# Changing a minibinder against a Caldilineaceae protein

The target is a halobacterial output domain-containing protein from unclassified Caldilineaceae.

Target sequence: MPVADGNRQAAARQVLAERLSVVPDSLEFVSEQAVQWSDTSLGCPEPDKAYATVIVPGYRITFQHDGSQYEVHTADETGEDATYPPVSCEGG

Starting binder: RRIIIRALRIRSEDGRPLSERERRAILEVVVAVIRRRGRRRRRRLRVAVYYYSREKGRPYTFYVEATYYVEQ

The predicted pose of the binder on its target:
Amino acid sequence: MPVADGNRQAAARQVLAERLSVVPDSLEFVSEQAVQWSDTSLGCPEPDKAYATVIVPGYRITFQHDGSQYEVHTADETGEDATYPPVSCEGG
Amino acid sequence: RRIIIRALRIRSEDGRPLSERERRAILEVVVAVIRRRGRRRRRRLRVAVYYYSREKGRPYTFYVEATYYVEQ
Repeated sequence: MPVADGNRQAAARQVLAERLSVVPDSLEFVSEQAVQWSDTSLGCPEPDKAYATVIVPGYRITFQHDGSQYEVHTADETGEDATYPPVSCEGG
Repeated sequence: RRIIIRALRIRSEDGRPLSERERRAILEVVVAVIRRRGRRRRRRLRVAVYYYSREKGRPYTFYVEATYYVEQ
């Protein structure tokens, strides 16, 4: 069963707040776009990590903070059992 | 619940040998892919895995074939 959009957005908000060192409520939701990620990095590859080239359905969730926009990339799963938890990175 | 890899074949894109670090990282990725597939998938996986090397600044690809068993 897919998780409700609110739960996905809350998880994404928490990840971004930690990355930016800000209070989660200071992040304003802008948009959520369904994306087919081309590999398991969810568009946020990191040095010295490996990723499988398999399609991962997910979302690009955009927030606004202090005049700038930031993205969080997710799979279509959430919760403590998620195989690919939300990630945020500079290019996205 | 438990995934057992019965056979794992890894080929680098240019034929060079794998380091232990690379093999371990690839194994972790393969297990994650298998776990997401669930119990009813075929017990063979063929997938490309890339490794982003900070030293080289570009991804390096490995071609992986795994046969596996999912223990209930």

All structures here are computed, as is every judgment of whether binding rises, falls or holds; nothing is measured.

1. The binder's Tyr51, in its second strand, lies against target Asp48, Lys49 and Ala50, and its loop residue Arg54 meets target Pro47. Is Tyr51Asp + Arg54Trp likely to gain or lose affinity? It is predicted to lose a great deal, so the starting design remains the running best. Neither new residue keeps a steady contact, and the binder shifts. Trading a broad ring for a negative charge near target Asp48 may be costly, though the tryptophan could share the blame.

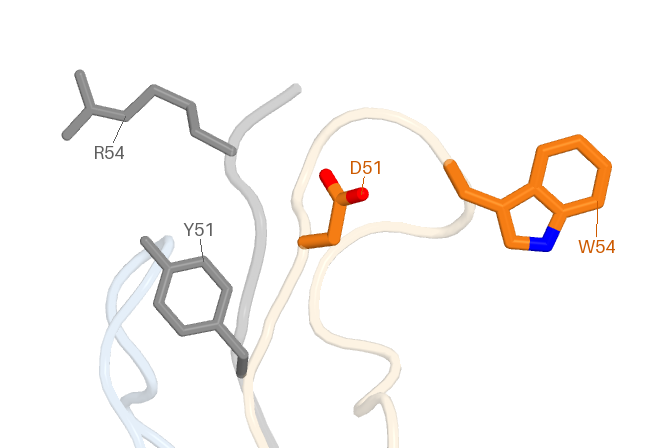
Tyr51Asp + Arg54Trp, with the old binder overlaid on the new pose, old side chains gray, new ones orange, and no target residue (blue in other close-ups) near enough to draw. Only one of the repeated predictions is pictured each time, with dashes for its possible hydrogen bonds; the description keeps to bonds found in a majority of the models.

2. Binder Val49, also in the second strand, touches target Ala52. How does the modelled affinity of Val49Ile + Arg54Tyr compare with the running best? It falls sharply. Ile49 still meets target Ala52 and Tyr54 still meets target Pro47, so the contacts do not explain the loss.

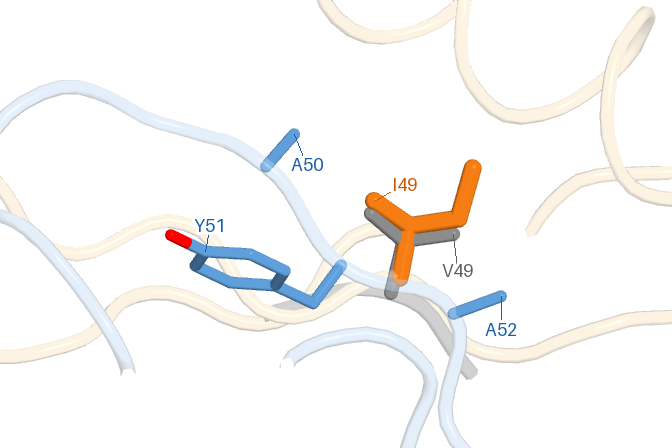
Val49Ile beside target Ala50, Tyr51 and Ala52.

3. Binder Ser53, ending that strand, only grazes target Asp48. Does Ser53Lys + Arg54Met sacrifice predicted binding strength? No, strength is about preserved, and the running best stands. Lys53 forms no salt bridge, Met54 keeps the contact with target Pro47, and binder Tyr52 loses it. Methionine's flexible chain may substitute for arginine's hydrocarbon stem.

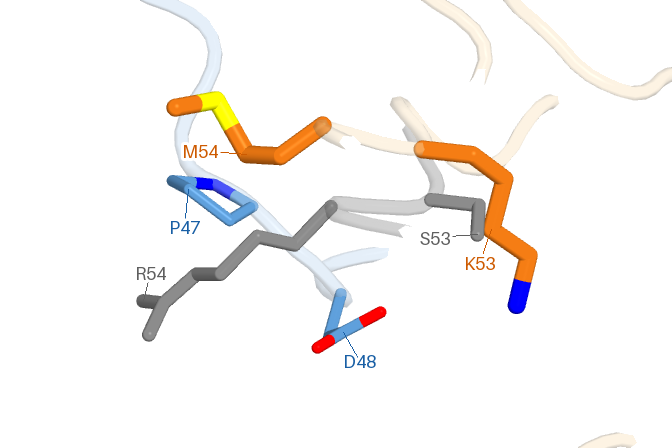
Ser53Lys + Arg54Met near target Pro47 and Asp48.

4. Does Val49Ile + Arg54Ile, at the binder's contacts with target Ala52 and Pro47, undermine the running best? Yes, predicted binding weakens. Ile49 additionally reaches target Tyr51, but Ile54 moves to target Asp48, and binder Tyr52 loses its backbone hydrogen bond to target Lys49. The drop is smaller than in round 2, so alongside Ile49, isoleucine appears less harmful than tyrosine at 54.

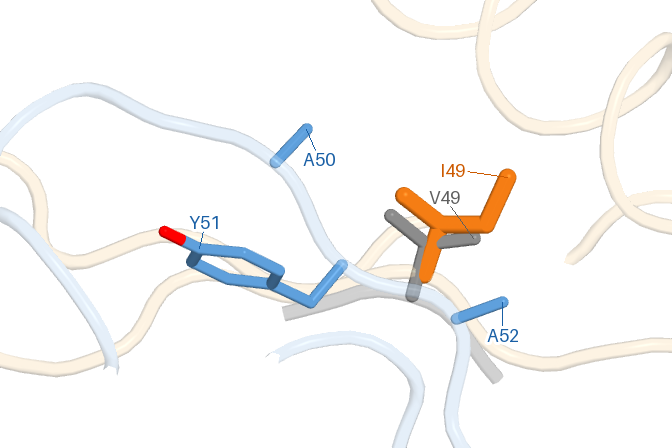
Val49Ile with target Ala50, Tyr51 and Ala52.

5. Ala32, on the binder's helix, brushes target Thr83 and Tyr84. If Ala32Glu + Val49Thr were the only difference from the running best, would computed binding remain the same? No, it would decrease. Glu32 lies more fully against both residues, and Thr49 retains target Ala52. The cost may come from a hydroxyl in a nonpolar contact, or from adding negative charge against an acidic target.

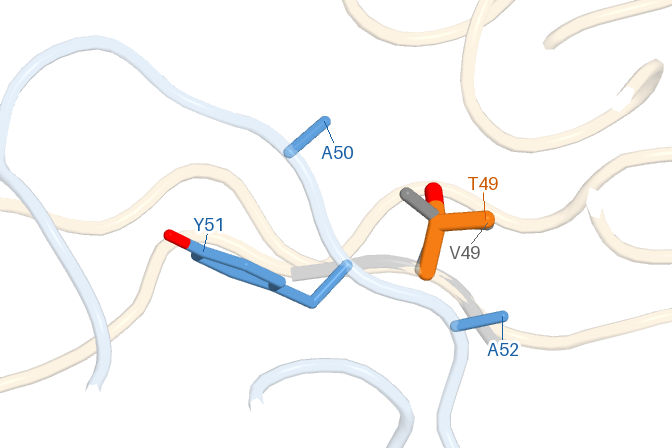
Val49Thr facing target Ala50, Tyr51 and Ala52.

6. Suppose only variants with improved predicted binding are affordable. Does Val49Met + Arg54Ile, again opposite target Ala52 and Pro47, qualify? It doesn't; predicted binding goes down. Met49 touches target Tyr51 and Ala52, Ile54 meets target Pro47, and binder Arg21 gains a salt bridge to target Asp48. These contacts leave the decline unexplained; Ile54, shared with round 4, is one suspect.

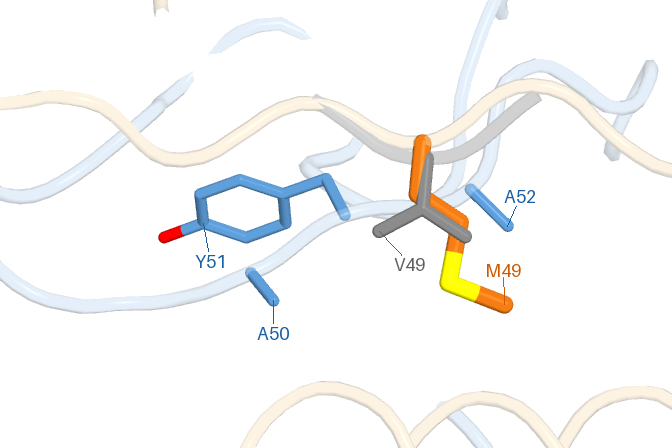
Val49Met alongside target Ala50, Tyr51 and Ala52.

7. Binder Ala48 pairs its backbone with target Thr53. Is Ala48Leu + Arg54Leu likely to gain or lose affinity? It is likely to lose affinity. Leu48 keeps the hydrogen bonds and adds side-chain contact with that threonine, while Leu54 retains target Pro47. The contacts offer no clear cause.

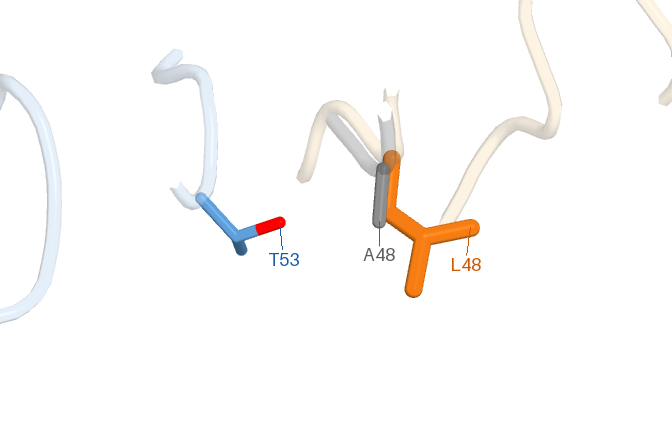
Ala48Leu next to target Thr53.

8. Binder Ala32 skims target Thr83 and Tyr84, while Val49 rests against target Ala52. How does Ala32Phe + Val49Phe compare with the running best? Its predicted affinity is far lower. The complex cannot be modelled reliably, so its contacts are unknown. One or both rings may be too bulky for the space.

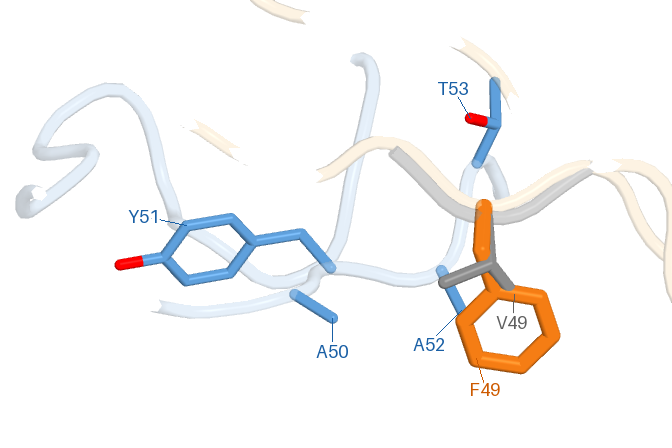
Val49Phe with target Ala50, Tyr51, Ala52 and Thr53.

9. Ala25, on the binder's helix, makes slight contact with target Ala50. Does Ala25Tyr + Arg54Asn sacrifice modelled binding strength? No, it holds about level, and the starting design stays. Tyr25 leans against target Ala50 and hydrogen-bonds to its backbone, and Asn54 keeps target Pro47. However, binder Tyr51 loses target Asp48 and Lys49, and binder Tyr52 loses target Pro47, so gains and losses may cancel.

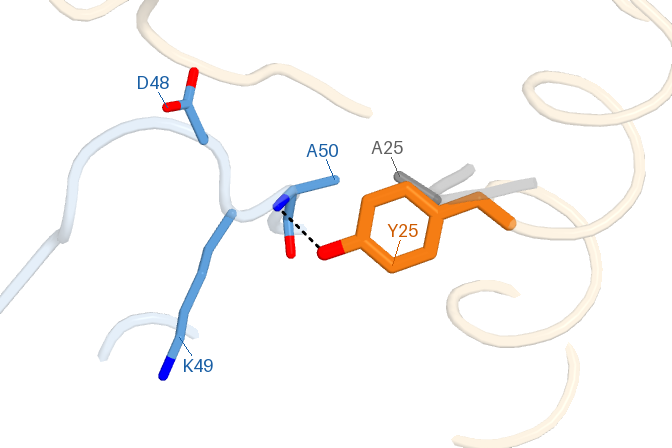
Ala25Tyr near target Asp48, Lys49 and Ala50.

10. The binder's helical Arg36 forms salt bridges with target Asp76 and Glu77 and touches target Tyr84; its Ala48 pairs with target Thr53. Does Arg36Tyr + Ala48Thr undermine the running best? No, predicted binding improves, and this becomes the running best. Tyr36 gives up the salt bridges to lie against target Val56, Thr83 and Tyr84, and binder Ala32 settles against that tyrosine too. Thr48 preserves the pairing. A ring may suit this partly nonpolar patch better than a charge, though threonine's preference for strands could also help.

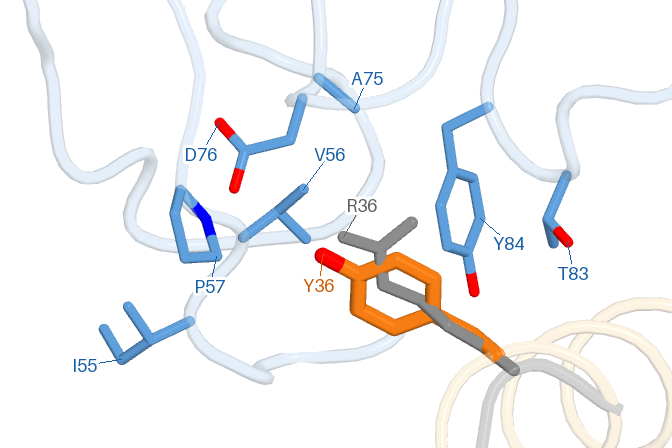
Arg36Tyr among target Val56, Asp76, Thr83, Tyr84 and their neighbors.

11. The binder's helical Arg37 hydrogen-bonds to the backbone of target Ile55. Its strand residue Tyr52 began against target Pro47, pairing with target Asp48 and Lys49. With Arg37Phe + Tyr52Ile as the only difference, would computed binding remain the same? No, it would increase, and both changes carry forward. Phe37 covers target Val54 and Val56, while Ile52 meets target Pro45 and keeps the backbone bond to target Asp48. Binder Tyr36 trades target Val56 for Glu77 and a hydrogen bond to the Asp76 backbone. Burying valine and proline surfaces plausibly helps, but neither change is tested alone.

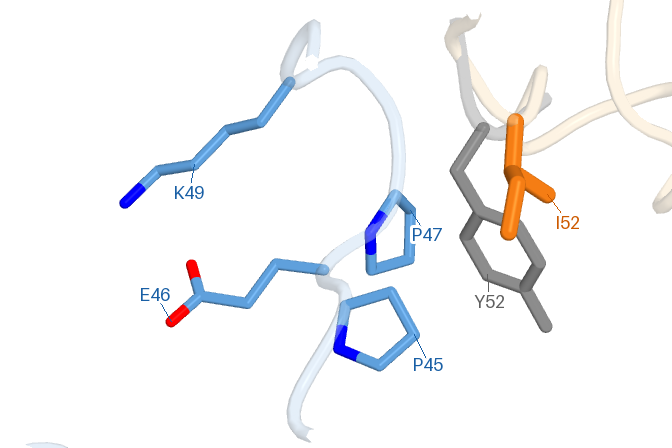
Tyr52Ile beside target Pro45, Glu46, Pro47 and Lys49.

12. The binder's helical Val29 touches target Ala50 and Ala52, whereas Pro59, in its third strand, has no lasting target contact. Does Val29Ala + Pro59Thr qualify as an improvement? It qualifies; predicted binding goes up, giving a new running best. Ala29 keeps only target Ala50, but binder Val47 now reaches target Ala52, and binder Val49 gains target Ala50 and Tyr51. A smaller side chain may let the strand settle closer. Thr59 remains out of contact, but could help by restoring the backbone NH that proline lacks.

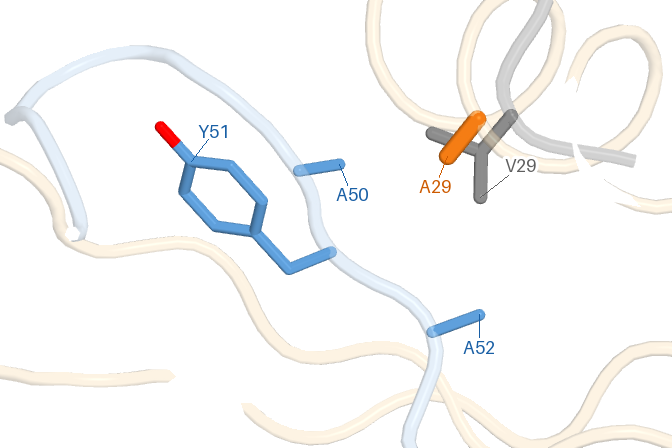
Val29Ala opposite target Ala50, Tyr51 and Ala52.

13. Binder Ala29 touches target Ala50, and the backbone of Val33, a helical turn away, hydrogen-bonds to target Tyr84. Is Ala29Leu + Val33Glu likely to gain or lose affinity? It is likely to lose affinity. Leu29 spans target Ala50, Tyr51 and Ala52, while Glu33 meets target Ala52 and hydrogen-bonds to target Tyr84. Yet binder Ala32 loses its bond to that tyrosine, and binder Val49 loses target Tyr51. Crowding at 29 would fit round 12, although partly burying glutamate may also cost.

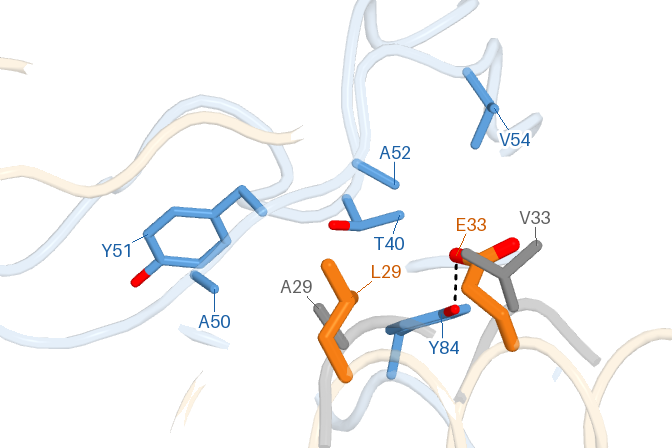
Ala29Leu + Val33Glu among target Thr40, Ala50, Tyr51, Ala52, Val54 and Tyr84.

14. The binder's helical Arg35 only skirts target Asp81 and Thr83, and its Thr48 pairs with target Thr53. How does Arg35Tyr + Thr48Tyr compare with the running best? Predicted affinity is roughly conserved, and neither change is kept. Tyr35 hardly reaches target Thr83, and Tyr48 keeps the backbone bond. Both side chains probably lie outside the main interface.

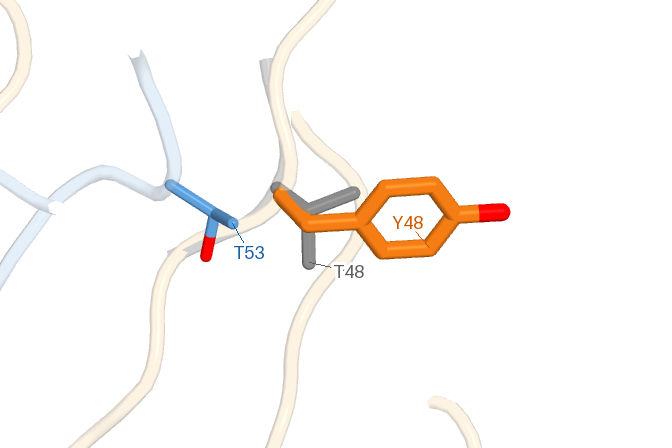
Thr48Tyr beside target Thr53.

15. Binder Ala32 contacts and hydrogen-bonds to target Tyr84. The strand's Tyr50 hydrogen-bonds to target Asp39 and Ser41, and both touches and pairs with target Tyr51. Does Ala32Lys + Tyr50Ala sacrifice predicted strength? No, it stays about even, leaving the running best in place. Ala50 retains only the backbone pairing, while Lys32 lies along target Thr83 and Tyr84. Binder Arg21 gains a salt bridge to target Asp48, and binder Ile52 a backbone bond to target Lys49. The ring may be dispensable, or these gains may mask its loss.

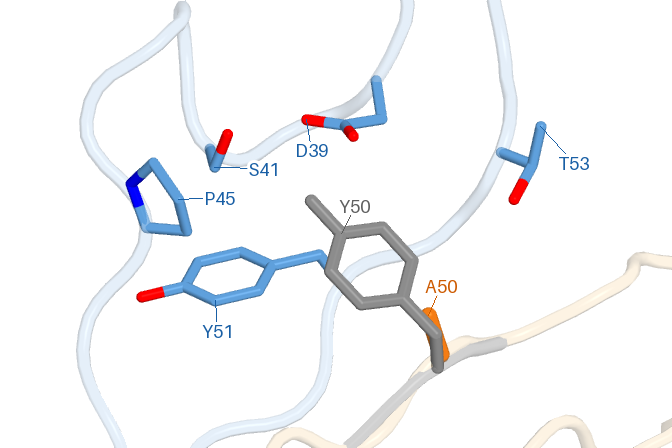
Tyr50Ala near target Asp39, Ser41, Pro45, Tyr51 and Thr53.

16. Binder Val33 bonds through its backbone to target Tyr84, and Phe37 covers target Val54. Does Val33Gly + Phe37Val undermine the running best? Yes, modelled binding weakens. Gly33 only brushes target Thr40, Ala52 and Val54. Val37 keeps target Val54, but binder Tyr36 exchanges target Glu77 and Thr83 for Thr40. Shrinking both side chains probably leaves less nonpolar surface buried, and glycine may loosen the helix.

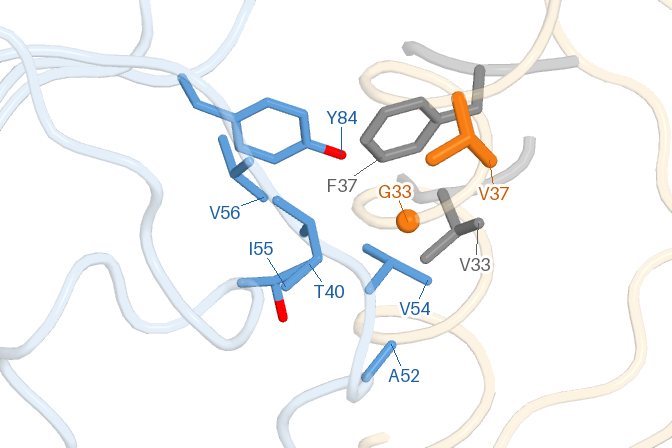
Val33Gly + Phe37Val near target Thr40, Ala52, Val54, Ile55, Val56 and Tyr84.

The best design overall comes from round 12 and carries Val29Ala + Arg36Tyr + Arg37Phe + Ala48Thr + Tyr52Ile + Pro59Thr. It is predicted to bind far better than the start, with a confidently modelled interface.

Final binder: RRIIIRALRIRSEDGRPLSERERRAILEAVVAVIRYFGRRRRRRLRVTVYYISREKGRTYTFYVEATYYVEQ

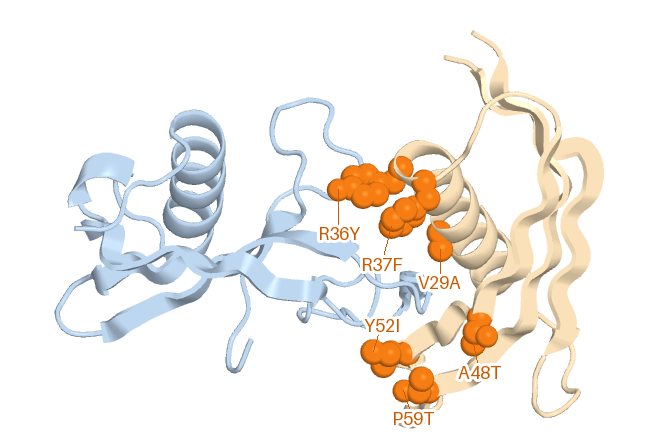
The final complex, with the target pale blue, the binder pale orange and side chains differing from the start as orange spheres.

Because changes come in pairs, single-position preferences remain inferences. The predictions favor a binder strand whose backbone at 48, 50 and 52 pairs with target Thr53, Tyr51 and Asp48. Along it, they favor valine at 49, tyrosine at 51 and isoleucine at 52, the last against target Pro45 and Pro47. Side chains at 48 and 50 appear more negotiable. Binder Arg54 ends up touching target Pro47 and forming a salt bridge with target Asp48; variants with methionine or asparagine there hold level.

On the binder's helix, the predictions favor small alanine at 29, valine at 33, tyrosine at 36 against target Thr83 and Tyr84, and phenylalanine at 37 over target Val54. They disfavor variants that replace Val49, put aromatic or branched hydrophobic residues at 54, enlarge 29, shrink 33 and 37 together, or introduce acids at 32, 33 or 51.